Interviewer: What is the starting design, and how does it sit on its target?

The target is a bacterial pyrimidine 5'-nucleotidase, possibly one domain of it: MLKYILFDLDNTLYPRSLGIFDLVIERIRNYMEVRMGFEKELARSLRQEYLRKYGSTMRGLMIHHSVNPDDFLEYVHDVGVEERLSPDTELAGLLKSITLGKGIFTSGHKPHAQRVLRCLGVEGYFPEIFDIIFTRFIPKPNPEPYRQILDHLRLEGRDCMMIEDLPANLKPAKDLGMTTVLVGPGMEAIDGVVDHTIESILGLGNILQDLT

The starting design is a 67-residue minibinder: MKEEAKKVGKKFYKGYKNKYFSADEIEELREIVPSDEFDDFIEYLKEEYGMSEDEILDVIDMYVFFK

Backbone model:
């Protein structure tokens, strides 16, 4: 019996078509070129080196340039979500009807998550936000963050549902026995990875009716 | 060596266009990025599909770390 739902944030609680998370992509490059003042070719060279060595530009900046991760994360998420998101009363009604525990599981930054949730009018439904700092900078789809969250919640995988817009991020959840839901237009179930698909987050109500 | 860069590069471009990567494709990216084939991978994408190096690195950062 399900006890808890883990929600991805970006492109999951709001549709990918809003383009909000695509804006974050540019901010990483801008952080190096504008905020740190690196010349464009040097920034590119360092970025390639840090991806090669650490799998992450931020990790290289932390190690070699003493970059504060909160400063980096706040900068790259400063993409004006308030201008693109509005209160979503249908989502709020859905979340209010769900009696299961609810948490955010993001590889992003908690302040960004809080900002998005406030703009959507649903922050009060998510008492826990498991962000990249909580998981000690180990992102999805590494299995370790999933285990850390289950240990924190004192739950087993079979007690949880995970909702995501990327199948890669559902694979470790499925391996741990979670019920997996892929969200997005035209998404298809994937044997051994994705148990359910919904066109938008509002479709979650139909899935939960079948389980209750 | 060049064969692996082309193979992963084709999958990368398809995933980039569709904004969708499978778990296996993410693992292939995680393997090629630290490898000796990474430079060939970047060059293949630039030559075959006209991607800029900045675009390639942006997508890797996004899908390997932030998403």
């Amino acid at each position: 019996m399900l006890k808890y739902i883990l929600f991805d944030l970006d492109n999951t609680l709001y549709p990918r078509s809003l383009g909000i998370f695509d804006l974050v992509i540019e901010r990483i490059r801008n952080y190096m070129e504008v905020r740190m003042g690196f010349e464009k070719e040097l920034a590119r060279s360092l970025r390639q080196e840090y991806l090669r060595k650490y799998g992450s530009t931020m990790r290289g900046l932390m190690i070699h340039h003493s970059v504060n991760p909160d400063d980096f994360l706040e900068y790259v998420h400063d993409v004006g979500v308030e201008e693109r998101l509005s209160p979503d009363t249908e989502l709020a009604g859905l979340l209010k009807s769900i009696t299961l525990g609810k948490g955010i599981f993001t590889s992003g930054h908690k302040p960004h998550a809080q900002r998005v949730l406030r703009c959507l009018g649903v922050e009060g439904y998510f008492p826990e936000i498991f962000d990249i700092i909580f998981t000690r900078f180990i992102p999805k789809p590494n299995p370790e963050p999933y285990r850390q969250i289950l240990d924190h919640l004192r739950l087993e995988g079979r007690d949880c549902m995970m909702i995501e817009d990327l199948p890669a991020n559902l694979k470790p959840a499925k391996d741990l026995g979670m019920t997996t839901v892929l969200v997005g237009p035209g998404m298809e179930a994937i044997d051994g990875v994705v148990d359910h698909t919904i066109e938008s987050i509002l479709g979650l109500g139909n899935i939960l009716q079948d389980l209750t | 060596m060049k064969e692996e860069a082309k193979k992963v590069g084709k999958k990368f471009y398809k995933g980039y266009k569709n904004k969708y990567f499978s778990a296996d494709e993410i693992e292939e990216l995680r393997e090629i990025v630290p490898s000796d084939e990474f430079d060939d991978f970047i060059e293949y994408l630039k030559e075959e599909y006209g991607m800029s190096e900045d675009e390639i690195l942006d997508v890797i950062d996004m899908y390997v770390f932030f998403k």

Designer: All structures and effects of swaps here are inferred from computation, not measured. Binder helix 4 makes most of the interface. Its D54, D58 and D61 pair with target arginines, while its M62 and F66 cover a hydrophobic patch around target F21, I25 and I28. The binder's terminal K67 reaches the target's acidic D8, E164 and D165. Binder helices 2 and 3 and the loop before helix 2 add flanking contacts.

Interviewer: Would ordering F21Y+I60Q give me a better binder than I have now?

Designer: No, a far worse one is predicted. Binder loop residue F21 only grazes the target, while I60 in helix 4 rests against target L51. The mutant has no reliable pose. Making that hydrophobic contact polar may hurt, but neither swap is isolated.

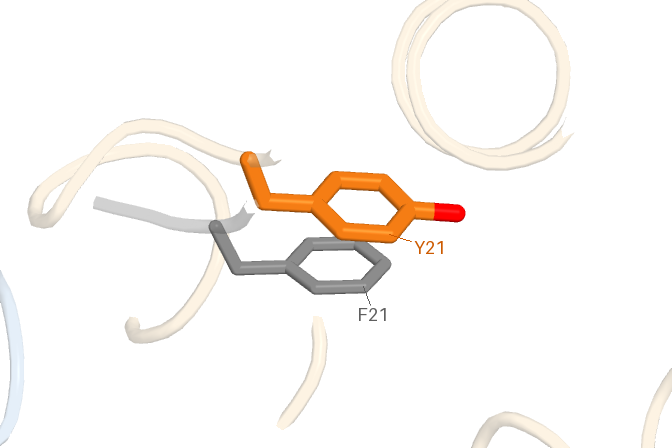
F21Y, with no target residue near enough to draw; close-ups show old side chains gray, new ones orange and target residues blue. Only one of the repeated predictions is pictured each time, with dashes for its possible hydrogen bonds; only those that persist from model to model count as bonds in the text.

Interviewer: Is binding diminished in V33D+P34W+K67V?

Designer: Yes, predicted binding is greatly diminished, with no dependable pose. In the incumbent, V33 and P34 of helix 2 lie by target L51 and R52. Valine cannot replace binder K67's salt bridges, a plausible cause, though burying aspartate against leucine could also cost.

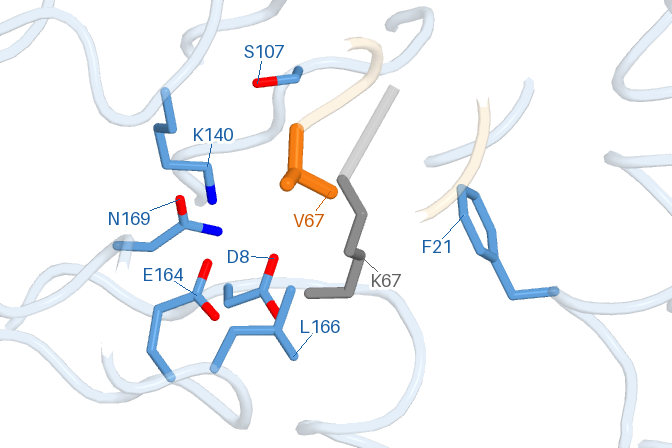
K67V laid onto the incumbent's pose, near target D8, E164 and N169.

Interviewer: How does K19Y+Y20L+D61W affect recognition of the target?

Designer: Modelled recognition suffers badly, and the mutant cannot be placed confidently. The incumbent's loop residues K19 and Y20 meet target D22 and P167. Its D61 pairs with target R47 and hydrogen-bonds to T57, a polar niche that probably suits bulky tryptophan poorly.

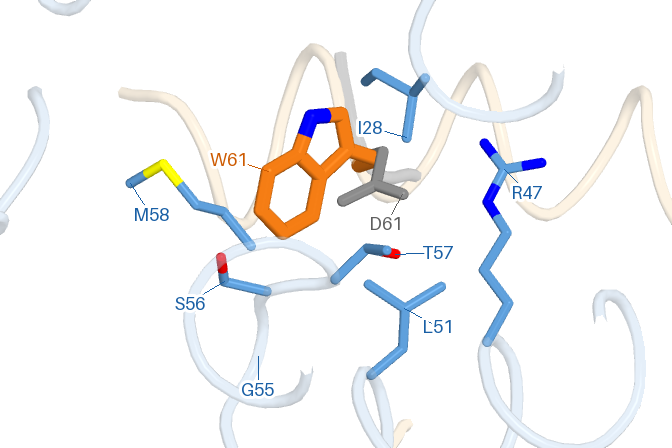
D61W laid onto the incumbent's pose, among target I28, R47, L51 and T57.

Interviewer: How's binding affected by Y20Q+I26L?

Designer: Positively, in the prediction, so this becomes the incumbent. Binder loop position 20 shifts from target P167 to M187. In helix 2, L26 keeps target A168, while binder R30 takes over the contact with target P141. This edge may fit better, though either swap could be responsible.

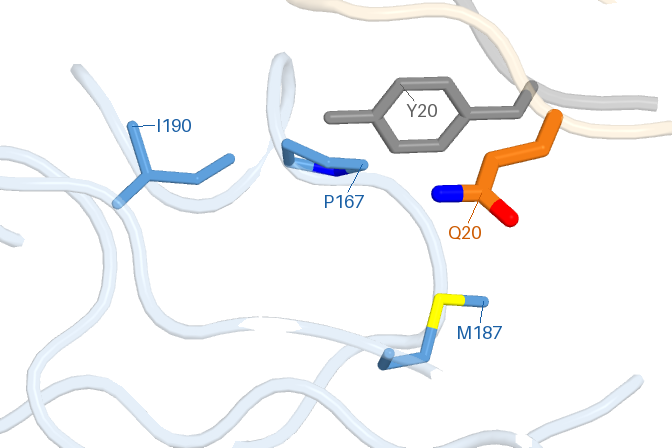
Y20Q beside target P167, M187 and I190.

Interviewer: Would R30Q+D54F+F65R give me a better binder?

Designer: No, it is expected to be far worse, and no trustworthy pose emerges. Besides changing binder R30, it removes D54's salt bridge from helix 4 to target R44. It also puts a charge where binder F65 nestles against target M58, I132 and P139. Either helix 4 change could be costly.

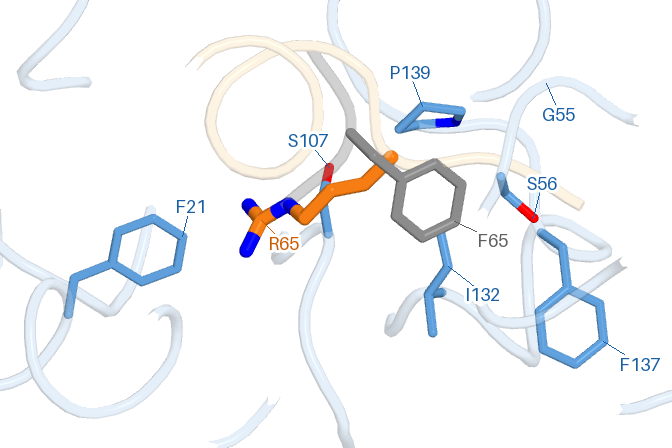
F65R with target S56, I132, F137 and P139.

Interviewer: Is binding diminished in A23L+R30K+P34E?

Designer: Yes, computed binding falls. All three sit in binder helix 2. L23 additionally reaches target V193, but K30 lets go of target P141, and E34 only brushes target R52. Binder L26 and I60 also lose their packing, suggesting a shift in seating.

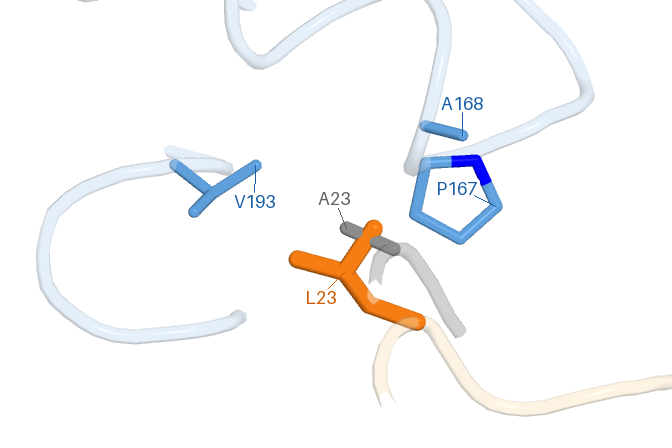
A23L near target P167, A168 and V193.

Interviewer: Can you help me understand what E37L+M62K does to recognition?

Designer: Predicted recognition suffers greatly. Binder position 37, in helix 3, makes no lasting contact either way. K62 in helix 4 keeps its packing and adds a salt bridge to target D22, yet binder F65 and F66 lose target S56 and F72. The new charge pair apparently cannot offset the disruption.

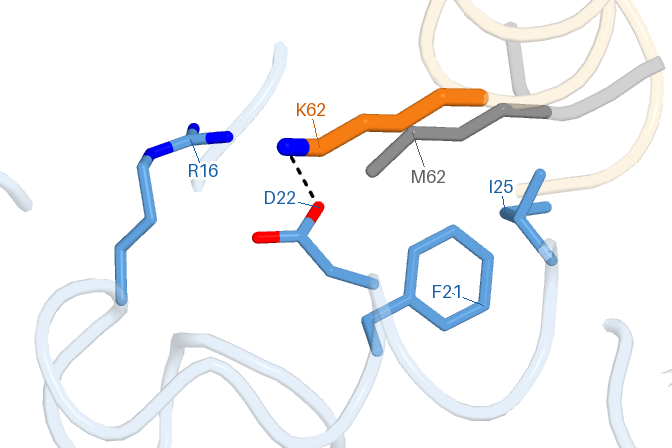
M62K among target R16, F21, D22 and I25.

Interviewer: How's binding affected by K19H+S22T?

Designer: Positively, as modelled, and both loop swaps carry forward. Binder H19 gives up lysine's salt bridge to target D22, stays against R16 and hydrogen-bonds to D165. Binder T22 only skims the surface, but neighbouring F21 gains packing on target L166 and a backbone-to-backbone hydrogen bond with A168. Better seating of the loop may explain the gain.

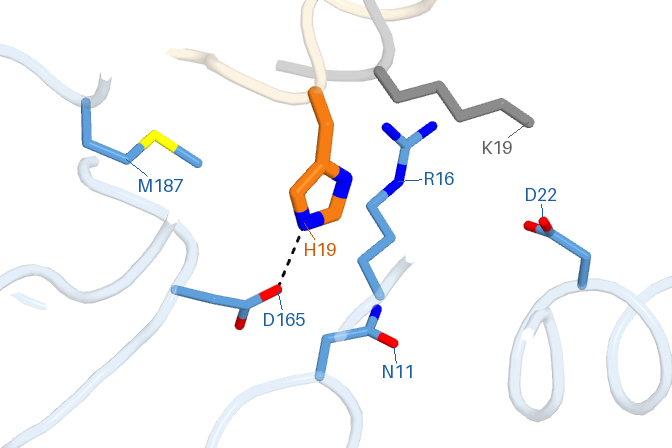
K19H with target R16, D22 and D165.

Interviewer: Would ordering H19G+F65Y get me a better binder?

Designer: No, a worse one is predicted. Y65 in helix 4 retains its packing and adds a hydrogen bond to target F137's backbone. But binder G19 loses the bond to target D165 and most contact with R16. That loss, or a floppier loop, may outweigh the addition.

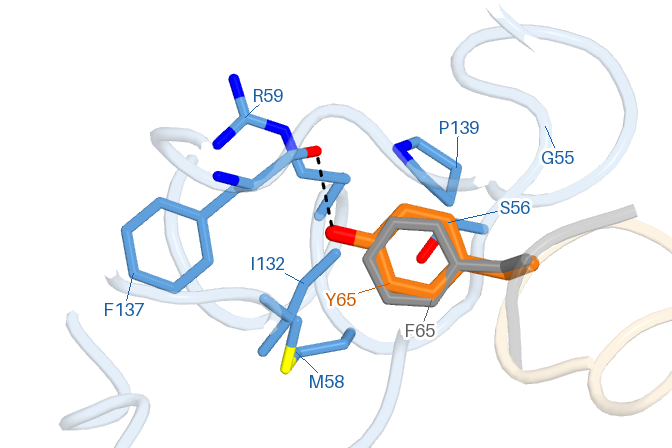
F65Y among target M58, R59, I132, F137 and P139.

Interviewer: Is binding diminished in K7R+Y44F?

Designer: No, predicted binding is about the same, and the incumbent stays. These positions, in binder helices 1 and 3, make no stable target contact before or after, which fits the result.

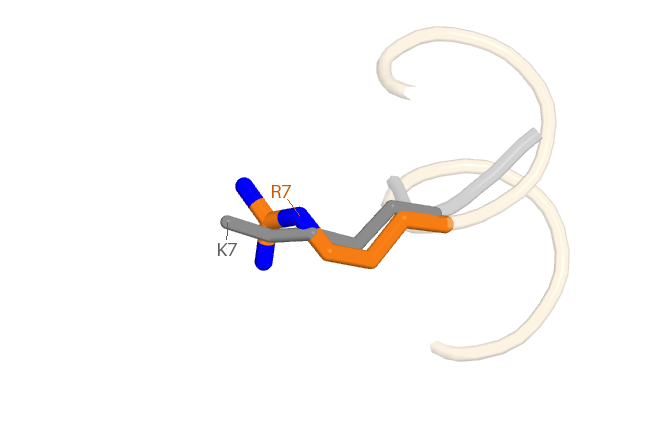
K7R, with no target residue close enough to draw.

Interviewer: What does F38Q+D61Y do to recognition?

Designer: It suffers severely in the prediction. In helix 3, Q38 trades aromatic packing on target Q48 and R52 for a hydrogen bond to R52. In helix 4, Y61 still bonds to target T57 but loses its backbone and the R47 salt bridge. The binder's loop sheds contacts too, so the damage appears widespread.

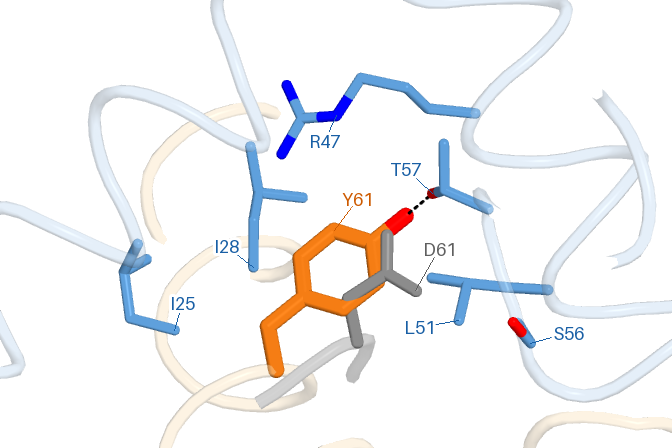
D61Y near target R47, L51 and T57.

Interviewer: How's binding affected by F21Y+Y63F?

Designer: Negatively, as computed. One swap adds a hydroxyl in the binder's loop, and the other removes one in helix 4. Both positions lose target L166, though the backbone bond to target A168 survives. Even conservative aromatic swaps seem able to disturb this patch.

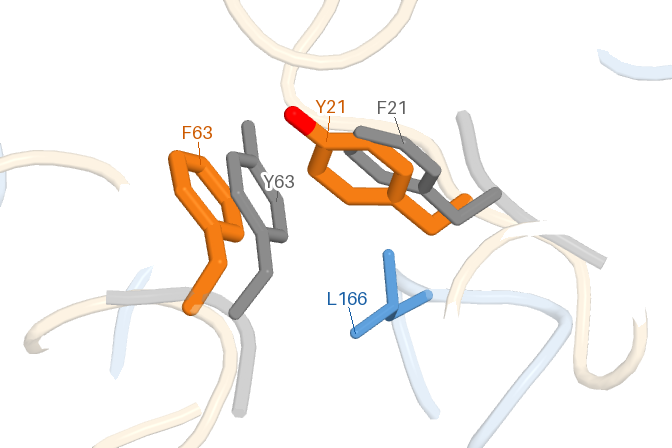
F21Y+Y63F around target L166.

Interviewer: Would D61E+M62E give me a better binder?

Designer: No, it is expected to be worse. In helix 4, E61 preserves aspartate's polar contacts, while E62 pairs with target R16 but sits near the like-charged D22. Binder H19, F21 and I60 each lose a contact. Fitting the longer acid at 61 may displace the binder, though that swap is not isolated.

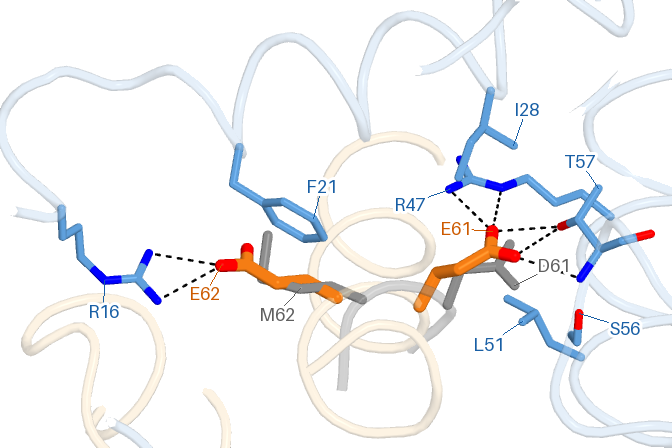
D61E+M62E with target R16, F21, R47 and T57.

Interviewer: Is binding diminished in P34S+E53F+V59T?

Designer: No, predicted binding is enhanced, making this the incumbent. F53 in helix 4 lies against target Q48 as well as R44, plausibly covering their aliphatic stems. Binder S34 still only grazes target R52, and binder T59 has no steady contact. Elsewhere, binder F38 gains target L51, H19 moves its hydrogen bond to target R16, and D39 loses its salt bridge to target R52. No swap earns sole credit.

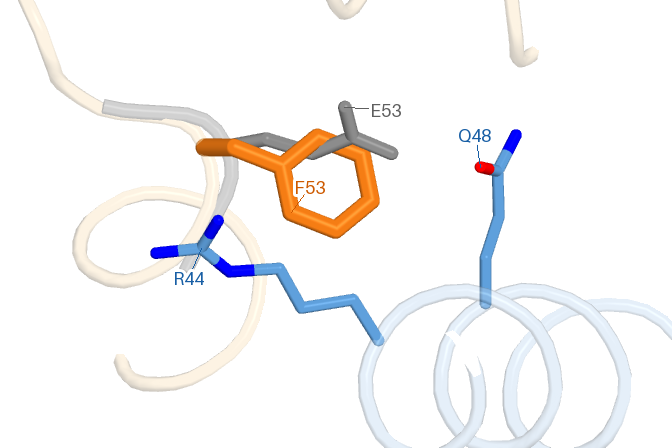
E53F beside target R44 and Q48.

Interviewer: How well does the F53Q+D58Y mutant recognise the target?

Designer: Modelled recognition suffers. In helix 4, Q53 replaces ring packing on target Q48 with a hydrogen bond. Binder Y58 touches target R29 and R47 but forfeits aspartate's salt bridges to both. That basic patch probably prefers an acid, although losing the ring at 53 may contribute.

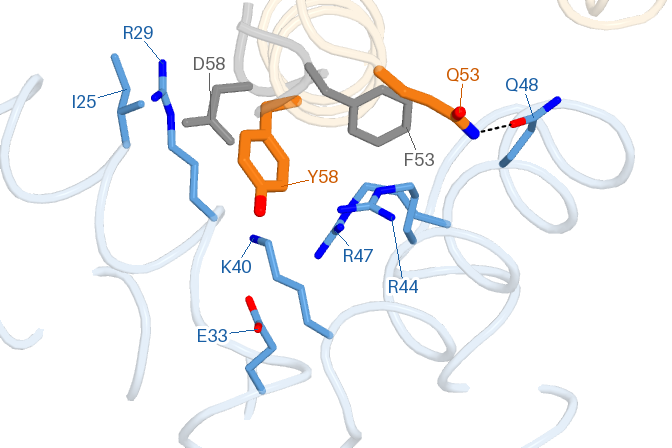
F53Q+D58Y among target R29, R44, R47 and Q48.

Interviewer: How's binding affected by Q20R+M62E?

Designer: It isn't, really, in the prediction, so the incumbent stays. Binder loop residue R20 keeps target P167 and M187. Binder E62 retains its packing, with attraction to target R16 perhaps offsetting repulsion from D22. This hints that D61E was the earlier liability, although the backgrounds differ.

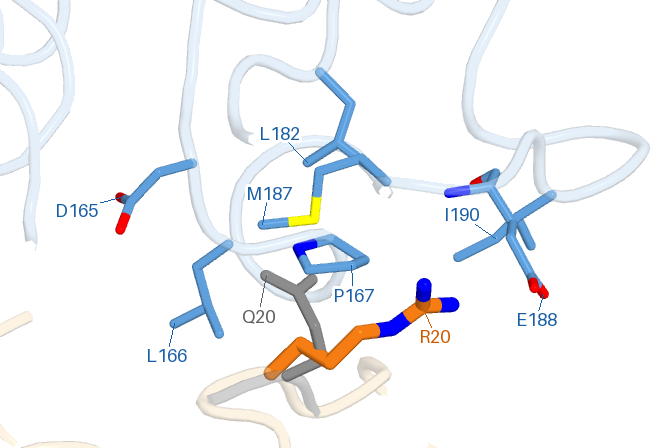
Q20R near target P167, M187 and E188.

Interviewer: Would ordering F38L+M62Y+Y63F give me a better binder?

Designer: No, a worse one is predicted. The smaller L38 in helix 3 no longer reaches target L51. In helix 4, Y62 adds a hydrogen bond to target N11, and F63 keeps target L166. Reduced packing at 38 may matter, but the contacts don't settle it.

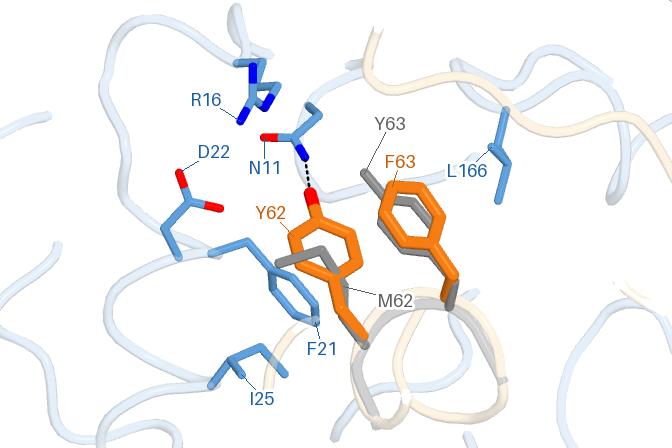
M62Y+Y63F with target N11, F21, I25 and L166.

Interviewer: Is binding diminished in L26V+V33I?

Designer: Yes, computed binding drops. In helix 2, the shorter V26 loses target P141. Binder I33 keeps target L51, but binder F38 loses it, perhaps crowded out. Side-chain shape seems to matter here as well as hydrophobicity.

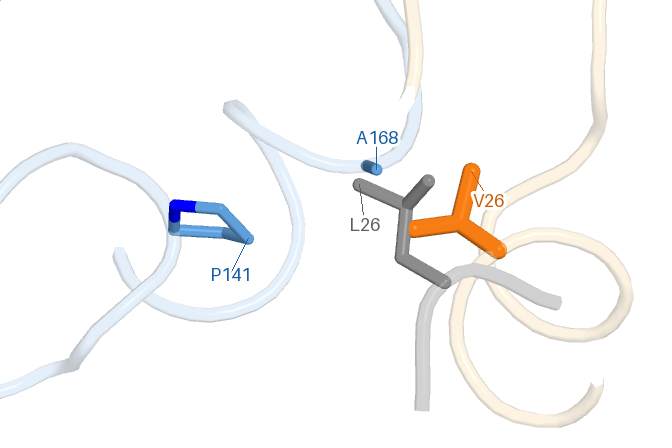
L26V beside target P141 and A168.

Interviewer: Which design comes out best overall?

Designer: The one carrying K19H+Y20Q+S22T+I26L+P34S+E53F+V59T. It is predicted to bind far better than the start, with a confidently modelled interface.

Its sequence is: MKEEAKKVGKKFYKGYKNHQFTADELEELREIVSSDEFDDFIEYLKEEYGMSFDEILDTIDMYVFFK

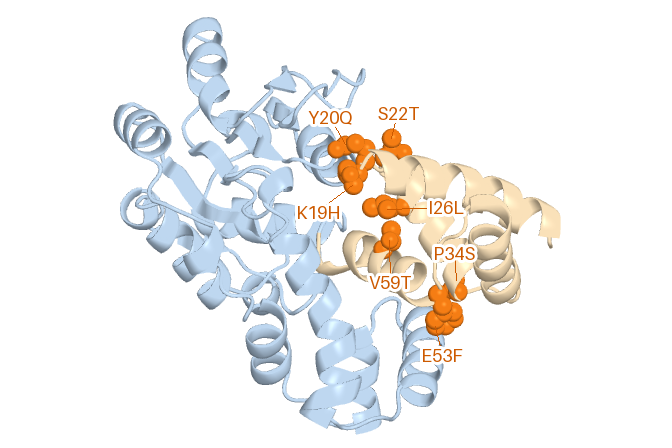
The final complex, with the target pale blue, the binder pale orange and side chains that differ from the start as orange spheres.

Interviewer: So what does this target want from a binder?

Designer: The predictions favor a helix 4 that combines short acids with hydrophobic packing. Binder D54, D58 and D61 meet target R44, R29 and R47, with D61 also bonding to target T57. Binder F53, I60, M62, Y63, F65 and F66 supply packing, and terminal K67 offers a positive charge to the target's acidic cluster.

On the flanks, they favor histidine at binder position 19, glutamine or arginine at 20, and a loop backbone that reaches target A168. Leucine at 26 suits target P141, while valine at 33 and phenylalanine at 38 share target L51.

They disfavor mutants that replace those acids with aromatics, remove the terminal lysine, put positive charges at binder 62 or 65, or shrink 19, 26 or 38. Because the swaps come in groups, each preference is an inference. An added hydrogen bond or salt bridge often fails to improve the prediction when existing contacts are lost along the way.